Editing a nanobody against a DUF5622 domain-containing protein, one design at a time

The target is the DUF5622 domain-containing protein from Desulfurococcaceae, and the binder is a nanobody.

Target sequence: MGLKHGKYVYVDRLDGSYVKVRVLNIRFHKKTEEKIDVTNPTRYIVTGTVVSKPPARAIVISIEALPEEVRNLVRSV

Starting nanobody: DVQLVESGGGLVQAGGSLGLSCAASGTIFSFLDVGWYRQAPGKQREMVATSTSGGSTNYADSAKGRFTISRDNAKNTVYLQMNSLKPEDTAVYYCNYRLLVSGGYGDDYWGQGTQVTVSS

The predicted pose of the binder on its target:
């Protein structure tokens, strides 16, 4: 079994810091007939990487856009 | 590509109300910043209202107190409730969905627009 397809994003913690998170089975630039269920916490792998400045042009997502369980994980890193 | 479909436009008398909606197909809607823009004949397209994925809203001065943007992430839909309409609100209204990247915005998506006409 291989790794699921996914994309790294940086979650803005709204305190000047960002956490690198991998979002599984997601395509930011392609249309799909199926709505992608981003409320499912298992779509997220929260890394231990915390930065004050994401890499240029990295995708940035507000912590408030995440499911509650994922928000708690992102806060605890 | 994402398809955006606006609806709810039409003809309304001054002082009236109108609700617009814009549904997106098959995307990461809850991660997107969304907004409503309008363009009257002979004018540039202007921002009316925006809603960030984090829940912050912003309104043009011409819309404050009269228009309300909202979103329903479960339905992939953004709404614009327009009250106390004036003839100068007459325009084609467009919805816009935008992905945020470090240092700015990434790709965005536009609908084809819905006509709002406010008669005096």
């Amino acid at each position: 079994m291989g790794l699921k397809h996914g994309k790294y994003v940086y979650v803005d913690r709204l305190d000047g810091s960002y956490v690198k998170v991998r979002v599984l089975n997601i395509r930011f630039h392609k249309k799909t007939e199926e709505k992608i269920d981003v409320t499912n916490p298992t779509r997220y792998i929260v890394t231990g990487t915390v930065v004050s400045k994401p890499p240029a042009r990295a995708i940035v997502i507000s912590i408030e856009a995440l499911p509650e369980e994922v928000r708690n994980l992102v806060r605890s890193v | 590509d994402v398809q955006l479909v606006e609806s709810g436009g039409g003809l309304v008398q001054a002082g009236g109300s109108l609700g617009l909606s814009c549904a997106a197909s098959g995307t990461i809607f809850s991660f997107l910043d969304v907004g409503w823009y309008r363009q009257a004949p002979g004018k540039q397209r202007e921002m009316v209202a925006t809603s960030t994925s984090g829940g912050s809203t912003n309104y043009a001065d011409s819309a404050k107190g009269r228009f309300t943007i909202s979103r329903d992430n479960a339905k992939n839909t953004v709404y614009l409730q327009m009250n106390s309409l004036k003839p100068e609100d007459t325009a084609v209204y467009y919805c816009n969905y935008r992905l945020l990247v470090s240092g700015g915005y990434g790709d965005d998506y536009w609908g084809q627009g819905t006509q709002v006409t406010v008669s005096s």

Structures and outcomes alike are computed here, and no binding has been measured. Residues are numbered sequentially along each chain.

Q: What happens when two greasy residues of the binder are swapped for other greasy ones, F31I in the first binding loop (CDR1) + L100M in the third (CDR3)?

A: The modelled interaction gets weaker, so the starting design stays the best so far. There, F31 lies against the target's I26, F28, V38, Y44 and I61, while L100 touches V60 and shares a backbone-to-backbone hydrogen bond with it. The model can't place either new side chain reliably. Isoleucine has no aromatic ring, which may matter at position 31, but this pair can't say which edit is to blame.

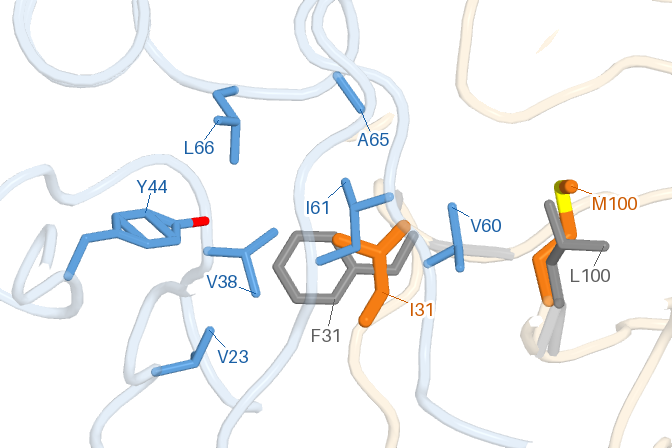
Close-up of F31I and L100M, with the old side chains in gray, the new ones in orange and target residues including V38, Y44, V60 and I61 in blue. Throughout, dashed lines are the polar contacts of just the one model drawn; the text counts only contacts that most of the models share.

Q: And F31I alone, with L100 left as it was?

A: The modelled interaction again gets weaker, and the starting design is kept. This isolates the CDR1 edit: losing the phenylalanine is enough to do harm in the prediction, whatever L100M adds. The replacement has no dependable position in the model, so its contacts can't be compared. A likely reason is that isoleucine is smaller than phenylalanine and offers less surface to the greasy residues F31 covers.

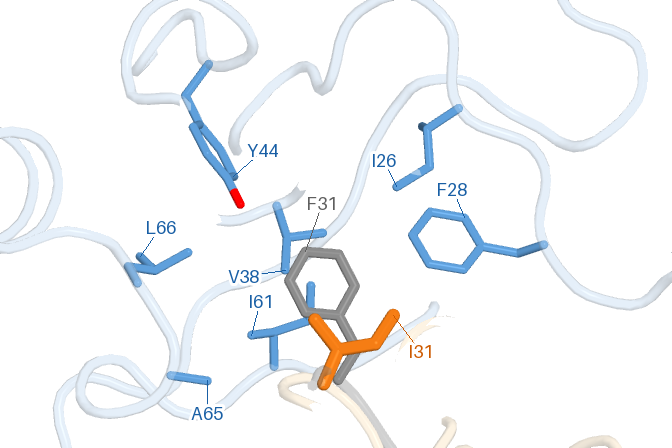
Close-up of F31I beside the target's I26, F28, V38, Y44 and I61.

Q: What does a negative charge do at the edge of CDR1, with G26E?

A: The modelled interaction holds level, and the edit isn't carried forward. G26 has no steady contact with the target. E26 comes near the target's R27, H29 and K30, but only lightly. Opposite charges should attract here, yet so slight a contact probably adds little. Elsewhere, the backbone of the binder's Y105 picks up a hydrogen bond to R57, again without a change in the overall prediction.

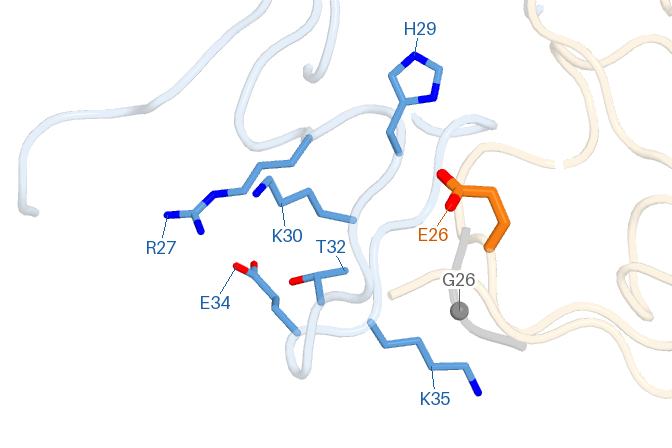
Close-up of G26E, with the target's R27, H29, K30 and K35 among the residues drawn.

Q: What if two glycines gain side chains, G26N in CDR1 + G54L in the second binding loop (CDR2)?

A: This design is predicted to bind less well, so the starting design remains the best so far. G26 had no steady contact, and G54 only grazed the target's S62 and E64. Neither new side chain is placed with any certainty. Leucine is a poor chemical match for a polar serine and a charged glutamate, which may contribute, but the two edits weren't separated.

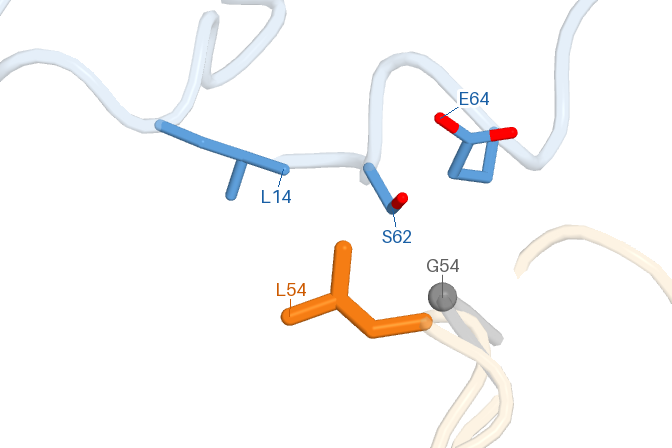
Close-up of G54L near the target's L14, S62 and E64.

Q: Position 31 again: what does a larger aromatic do there, with F31W?

A: The modelled interaction gets stronger, and W31 is carried forward in a new best design. The old phenylalanine touched I26, F28, V38, Y44 and I61. The tryptophan keeps I26, V38 and I61, gives up F28 and Y44, and reaches V9 and V23. Its neighbour I28 also gains contact with the target's I36 and V38. The probable reason is size: a bigger aromatic side chain can cover more of this greasy surface.

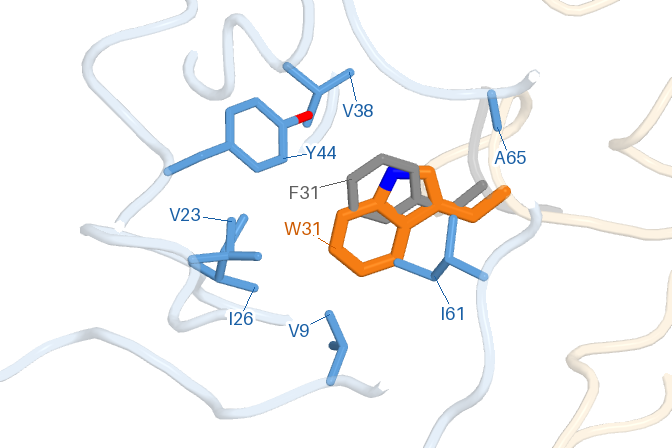
Close-up of F31W with the target's V9, V23, I26, V38 and I61.

Q: In CDR3, what follows from trimming one side chain and making its neighbour greasy, L100A + S102V?

A: No real change is predicted, and the best design so far stands. A100 keeps the backbone-to-backbone hydrogen bond with the target's V60, which doesn't depend on the side chain. S102 used its side chain to hydrogen-bond to the backbone of P54; V102 loses that but touches P54, P55 and A56, and its backbone bonds with R57 and A58 remain. A polar contact traded for greasy ones may simply balance out.

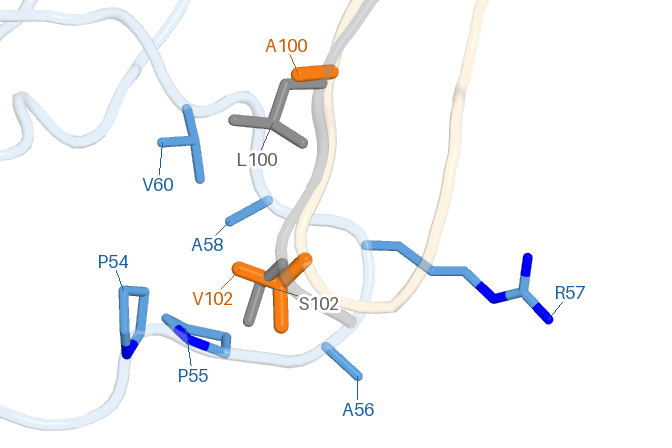
Close-up of L100A and S102V, with the target's P54, P55, A56, R57, A58 and V60.

Q: Could a greasy side chain in CDR2 find something to hold, with S53I?

A: The modelled interaction gets weaker, and S53 is kept. The serine only brushes the target's S62 and A65, whereas the isoleucine presses against both. More contact, then, comes with a poorer prediction, and the contacts themselves don't explain it. One possibility is that a greasy side chain gains little beside a polar serine.

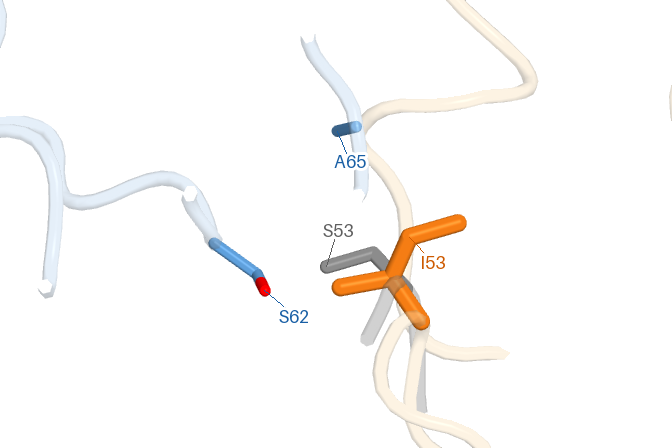
Close-up of S53I beside the target's S62 and A65.

Q: What happens when one CDR3 side chain shrinks and another grows, with L99V + Y105W?

A: The modelled interaction gets much weaker, and neither edit is kept. In the best design so far, L99 rests on the target's I59 and Y105 lightly touches R57. With both changed, the model no longer gives a trustworthy placement for either residue. Valine is shorter than leucine and tryptophan bulkier than tyrosine, so either could upset the fit, but nothing here tells them apart.

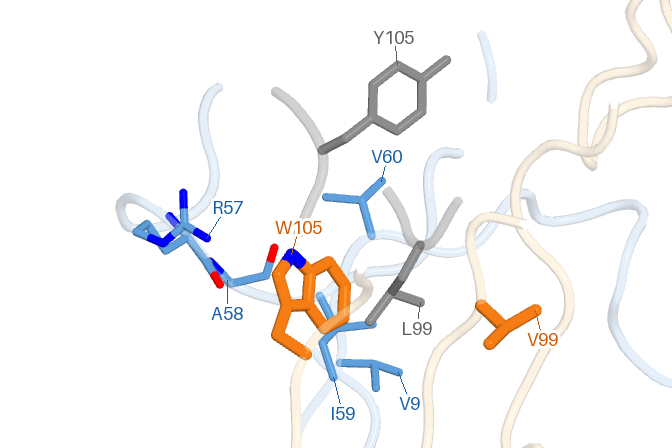
Close-up of L99V and Y105W, the variant laid onto the earlier design's pose, with the target's R57, A58, I59 and V60 among the residues drawn.

Q: What if W31 loses its side chain altogether while L100 changes shape, W31G + L100I?

A: The prediction falls a long way, and W31 and L100 both stay. W31 had been covering the target's V9, V23, I26, V38 and I61, and L100 had its backbone bond with V60. Neither replacement is placed reliably. Glycine has no side chain to cover a greasy surface, which is a plausible main cause, though L100I was never tested alone.

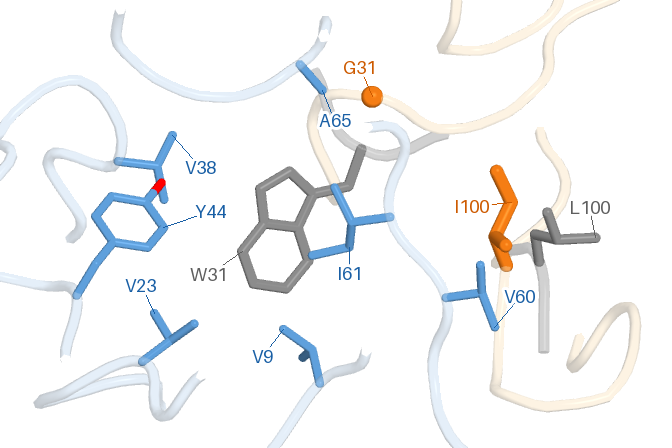
Close-up of W31G and L100I, the variant laid onto the earlier design's pose, with target residues including V9, V23, V38 and V60.

Q: How does a return to phenylalanine in CDR1 fare alongside a tyrosine in CDR3, W31F + V101Y?

A: The modelled interaction gets weaker, so the best design so far is unchanged. F31 regains the target's F28 but loses V9 and V23, and I28 loses V38. Y101 keeps the contacts V101 had with R57, A58 and I59, and adds contact and a hydrogen bond with H29. Those additions don't rescue the pair. The smaller aromatic at position 31 may explain it, but Y101's own effect stays unknown.

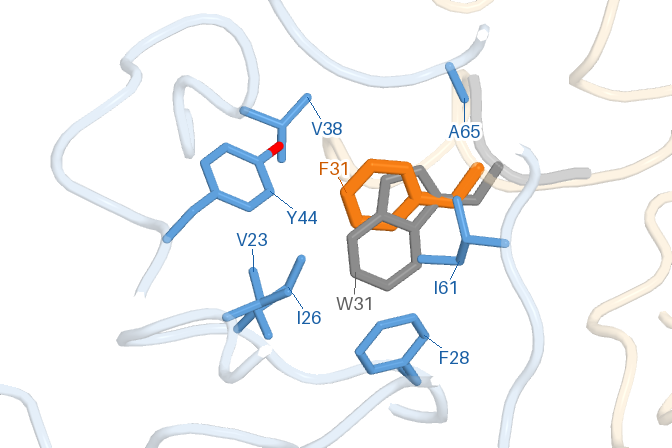
Close-up of W31F with the target's V23, I26, F28, V38, Y44 and I61.

Q: What does a polar side chain do at position 28 of CDR1, joined by an edit in CDR3, with I28Q + G106V?

A: The modelled interaction becomes far weaker, and both edits are dropped. I28 sat against I26, F28, I36 and V38 of the target, while G106 had no steady contact. Neither new residue has a dependable position. Polar glutamine is a poor match for four greasy neighbours, which probably counts against it, although G106V could share the blame.

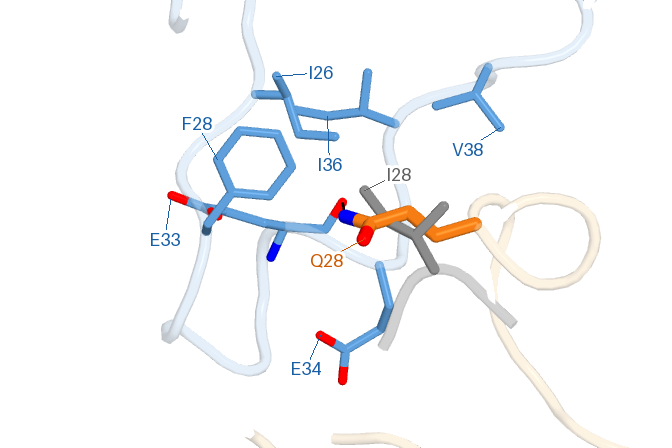
Close-up of I28Q near the target's I26, F28, I36 and V38.

Q: And a gentler change at the same spot, I28V, together with S30N, also in CDR1?

A: The prediction stays where it was, and the best design so far is kept. V28 touches the same four target residues as I28 did: I26, F28, I36 and V38. S30 only skimmed V38 and A65, while N30 settles against V38. Valine is nearly as greasy as isoleucine and only slightly smaller, which fits the lack of change.

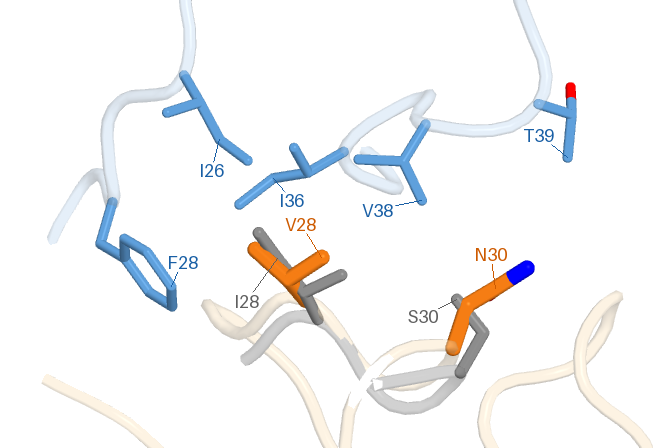
Close-up of I28V and S30N with the target's I26, F28, I36, V38 and T39.

Q: Back in CDR3, what comes of a polar side chain at 100 and a larger greasy one at 102, L100N + S102I?

A: The modelled interaction gets stronger, and both edits pass into a new best design. N100 keeps the backbone bond with the target's V60. S102 loses its side-chain hydrogen bond to the backbone of P54, but I102 touches Y18, P54, P55, A56 and V60 and keeps its backbone bonds with R57 and A58. The backbone of Y105 also gains a hydrogen bond to R57. The added greasy contact at 102 is the likeliest source of the gain, though the edits came together.

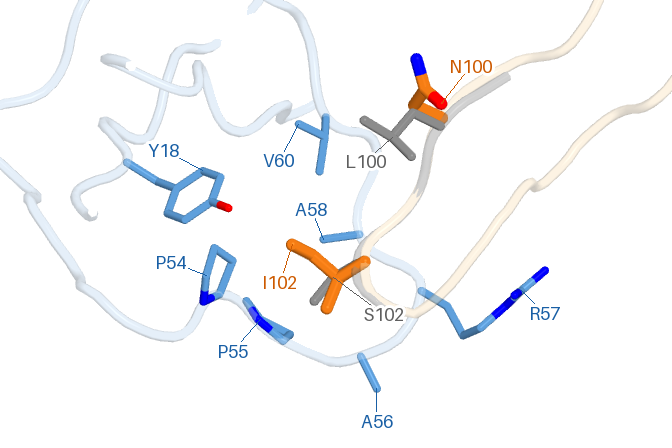
Close-up of L100N and S102I with the target's Y18, P54, P55, A56 and V60 among the residues drawn.

Q: With N100 and I102 in place, how does S53I do in CDR2?

A: It weakens the modelled interaction here too, and S53 stays. I53 lies against the target's A65 but no longer touches S62. Elsewhere, I28 loses I26, I102 swaps Y18 for A58, and the backbone bond from Y105 to R57 disappears. These losses may account for the drop, though the contacts don't show how I53 would cause them.

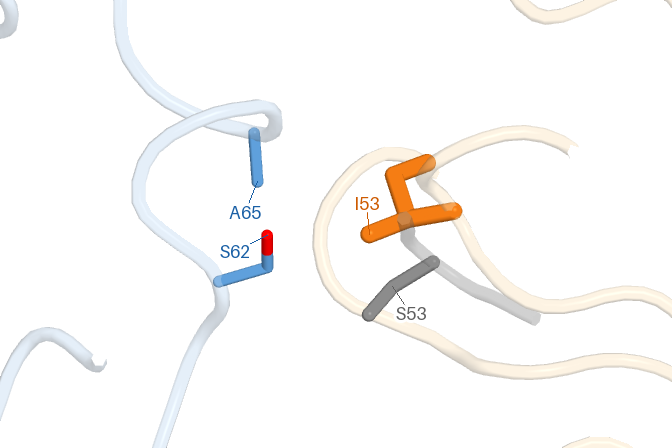
Close-up of S53I with the target's S62 and A65, in the design carrying N100 and I102.

Q: What about a polar replacement at that position, S53N?

A: Little or no difference is predicted, and the best design so far is retained. The side chain of N53 makes a hydrogen bond to the backbone of the target's S62, which S53 only grazed. Against that, I102 loses Y18 and the backbone of Y105 loses its bond to R57. The new polar contact may be offset by those losses.

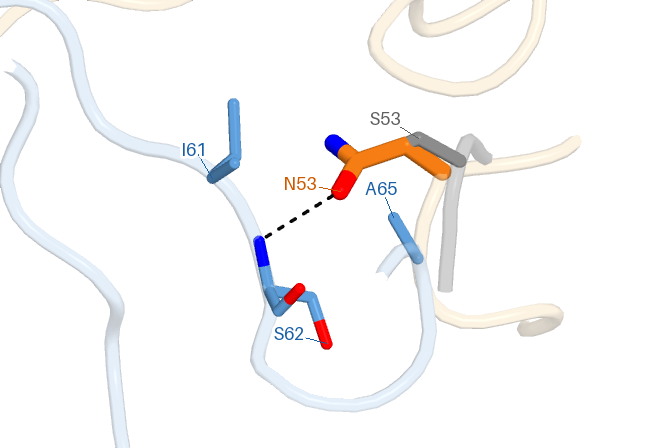
Close-up of S53N beside the target's I61, S62 and A65.

Q: What happens with a long, charged side chain at 101 and a plainer aromatic at 105, V101R + Y105F, both in CDR3?

A: The modelled interaction gets stronger, making this the new best design. R101 keeps V101's contacts with the target's R57, A58 and I59, and its side chain adds a hydrogen bond to the backbone of R57. F105 rests on R57 in place of the backbone bond Y105 made, and I102 gains A58. The extra hydrogen bond from R101 is a reasonable explanation, but the two edits weren't tested apart.

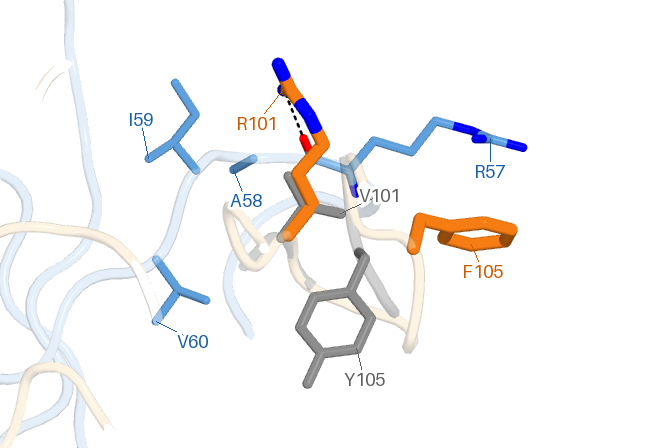
Close-up of V101R and Y105F with the target's R57, A58, I59 and V60.

Q: What if positions 31 and 101 both go back to their starting residues, W31F + R101V?

A: The modelled interaction gets much weaker, and W31 and R101 are kept. F31 again loses the target's V9 and V23, while touching F28 and Y44. V101 keeps only R57, without the hydrogen bond. I28 also loses V38, I102 loses Y18 and F105 loses R57, and small gains by T27 on I36 and L99 on F28 don't make up for it. Less greasy cover and a lost hydrogen bond both fit the result, in unknown shares.

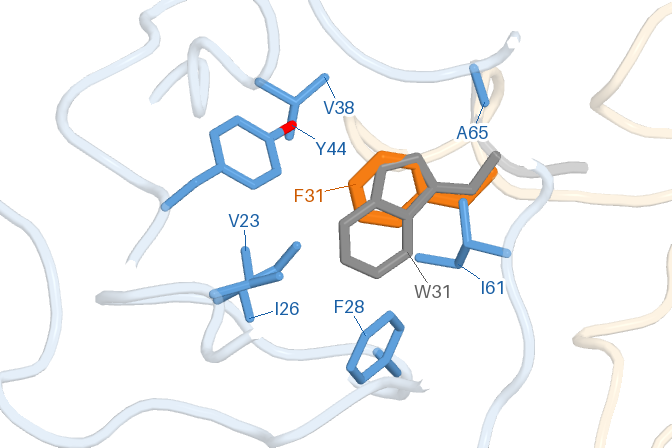
Close-up of W31F with the target's V23, I26, F28, V38, Y44 and I61.

Q: Finally in this series, what do two small changes do, G26A in CDR1 + F105Y in CDR3?

A: The modelled interaction gets stronger, and both edits are carried forward. The contacts don't explain why. Neither G26 nor A26 has a steady contact with the target, and Y105 lies against R57 just as F105 did. The gain belongs to the pair, and its cause remains open.

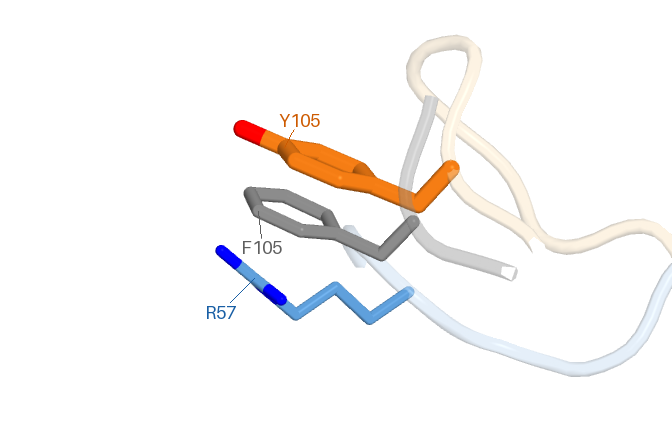
Close-up of F105Y beside the target's R57.

That last design is the best overall, and it is predicted to bind far better than the starting one. It carries G26A, F31W, L100N, V101R and S102I, with Y105 back to its original tyrosine.

Final nanobody: DVQLVESGGGLVQAGGSLGLSCAASATIFSWLDVGWYRQAPGKQREMVATSTSGGSTNYADSAKGRFTISRDNAKNTVYLQMNSLKPEDTAVYYCNYRLNRIGGYGDDYWGQGTQVTVSS

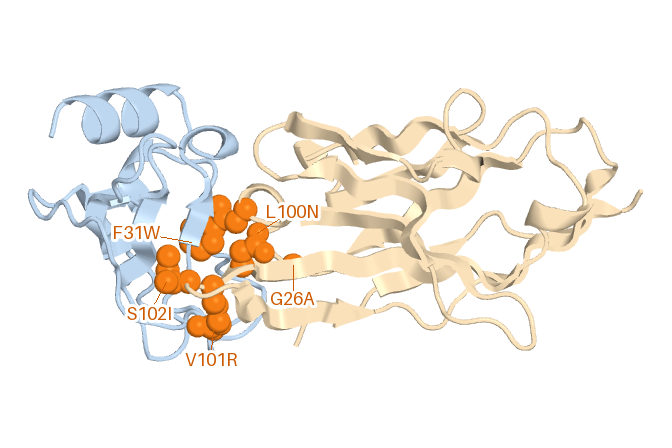
The whole final complex, with the target in pale blue, the binder in pale orange and the side chains that differ from the start as orange spheres.

What does this target want from a binder? The predictions favor a large aromatic at position 31, facing the greasy patch around the target's V9, V23, V38 and I61. Tryptophan does better than phenylalanine, and isoleucine does worse. Position 28 beside it favors a greasy side chain: valine serves about as well as isoleucine in a pair, while a pair containing glutamine falls far behind.

In CDR3, the target's stretch from P54 to V60 favors a mix. Position 102 suits a sizeable greasy side chain, with isoleucine present in a gain and valine in a draw. Position 101 seems to suit arginine, which can reach the backbone of R57. At 100 the backbone bond to V60 survives with leucine, alanine or asparagine, so the side chain looks less critical. Position 105 accepts tyrosine or phenylalanine against R57. Leucine at 99 is best left alone, since the only design changing it, together with Y105W, did much worse.

The predictions advise against isoleucine at 53, which weakened the interaction in both designs that tried it, while serine or asparagine does equally well. They also advise against shrinking position 31. The parts played by G26A, L100N, V101R and S102I remain less certain, because each arrived with a partner.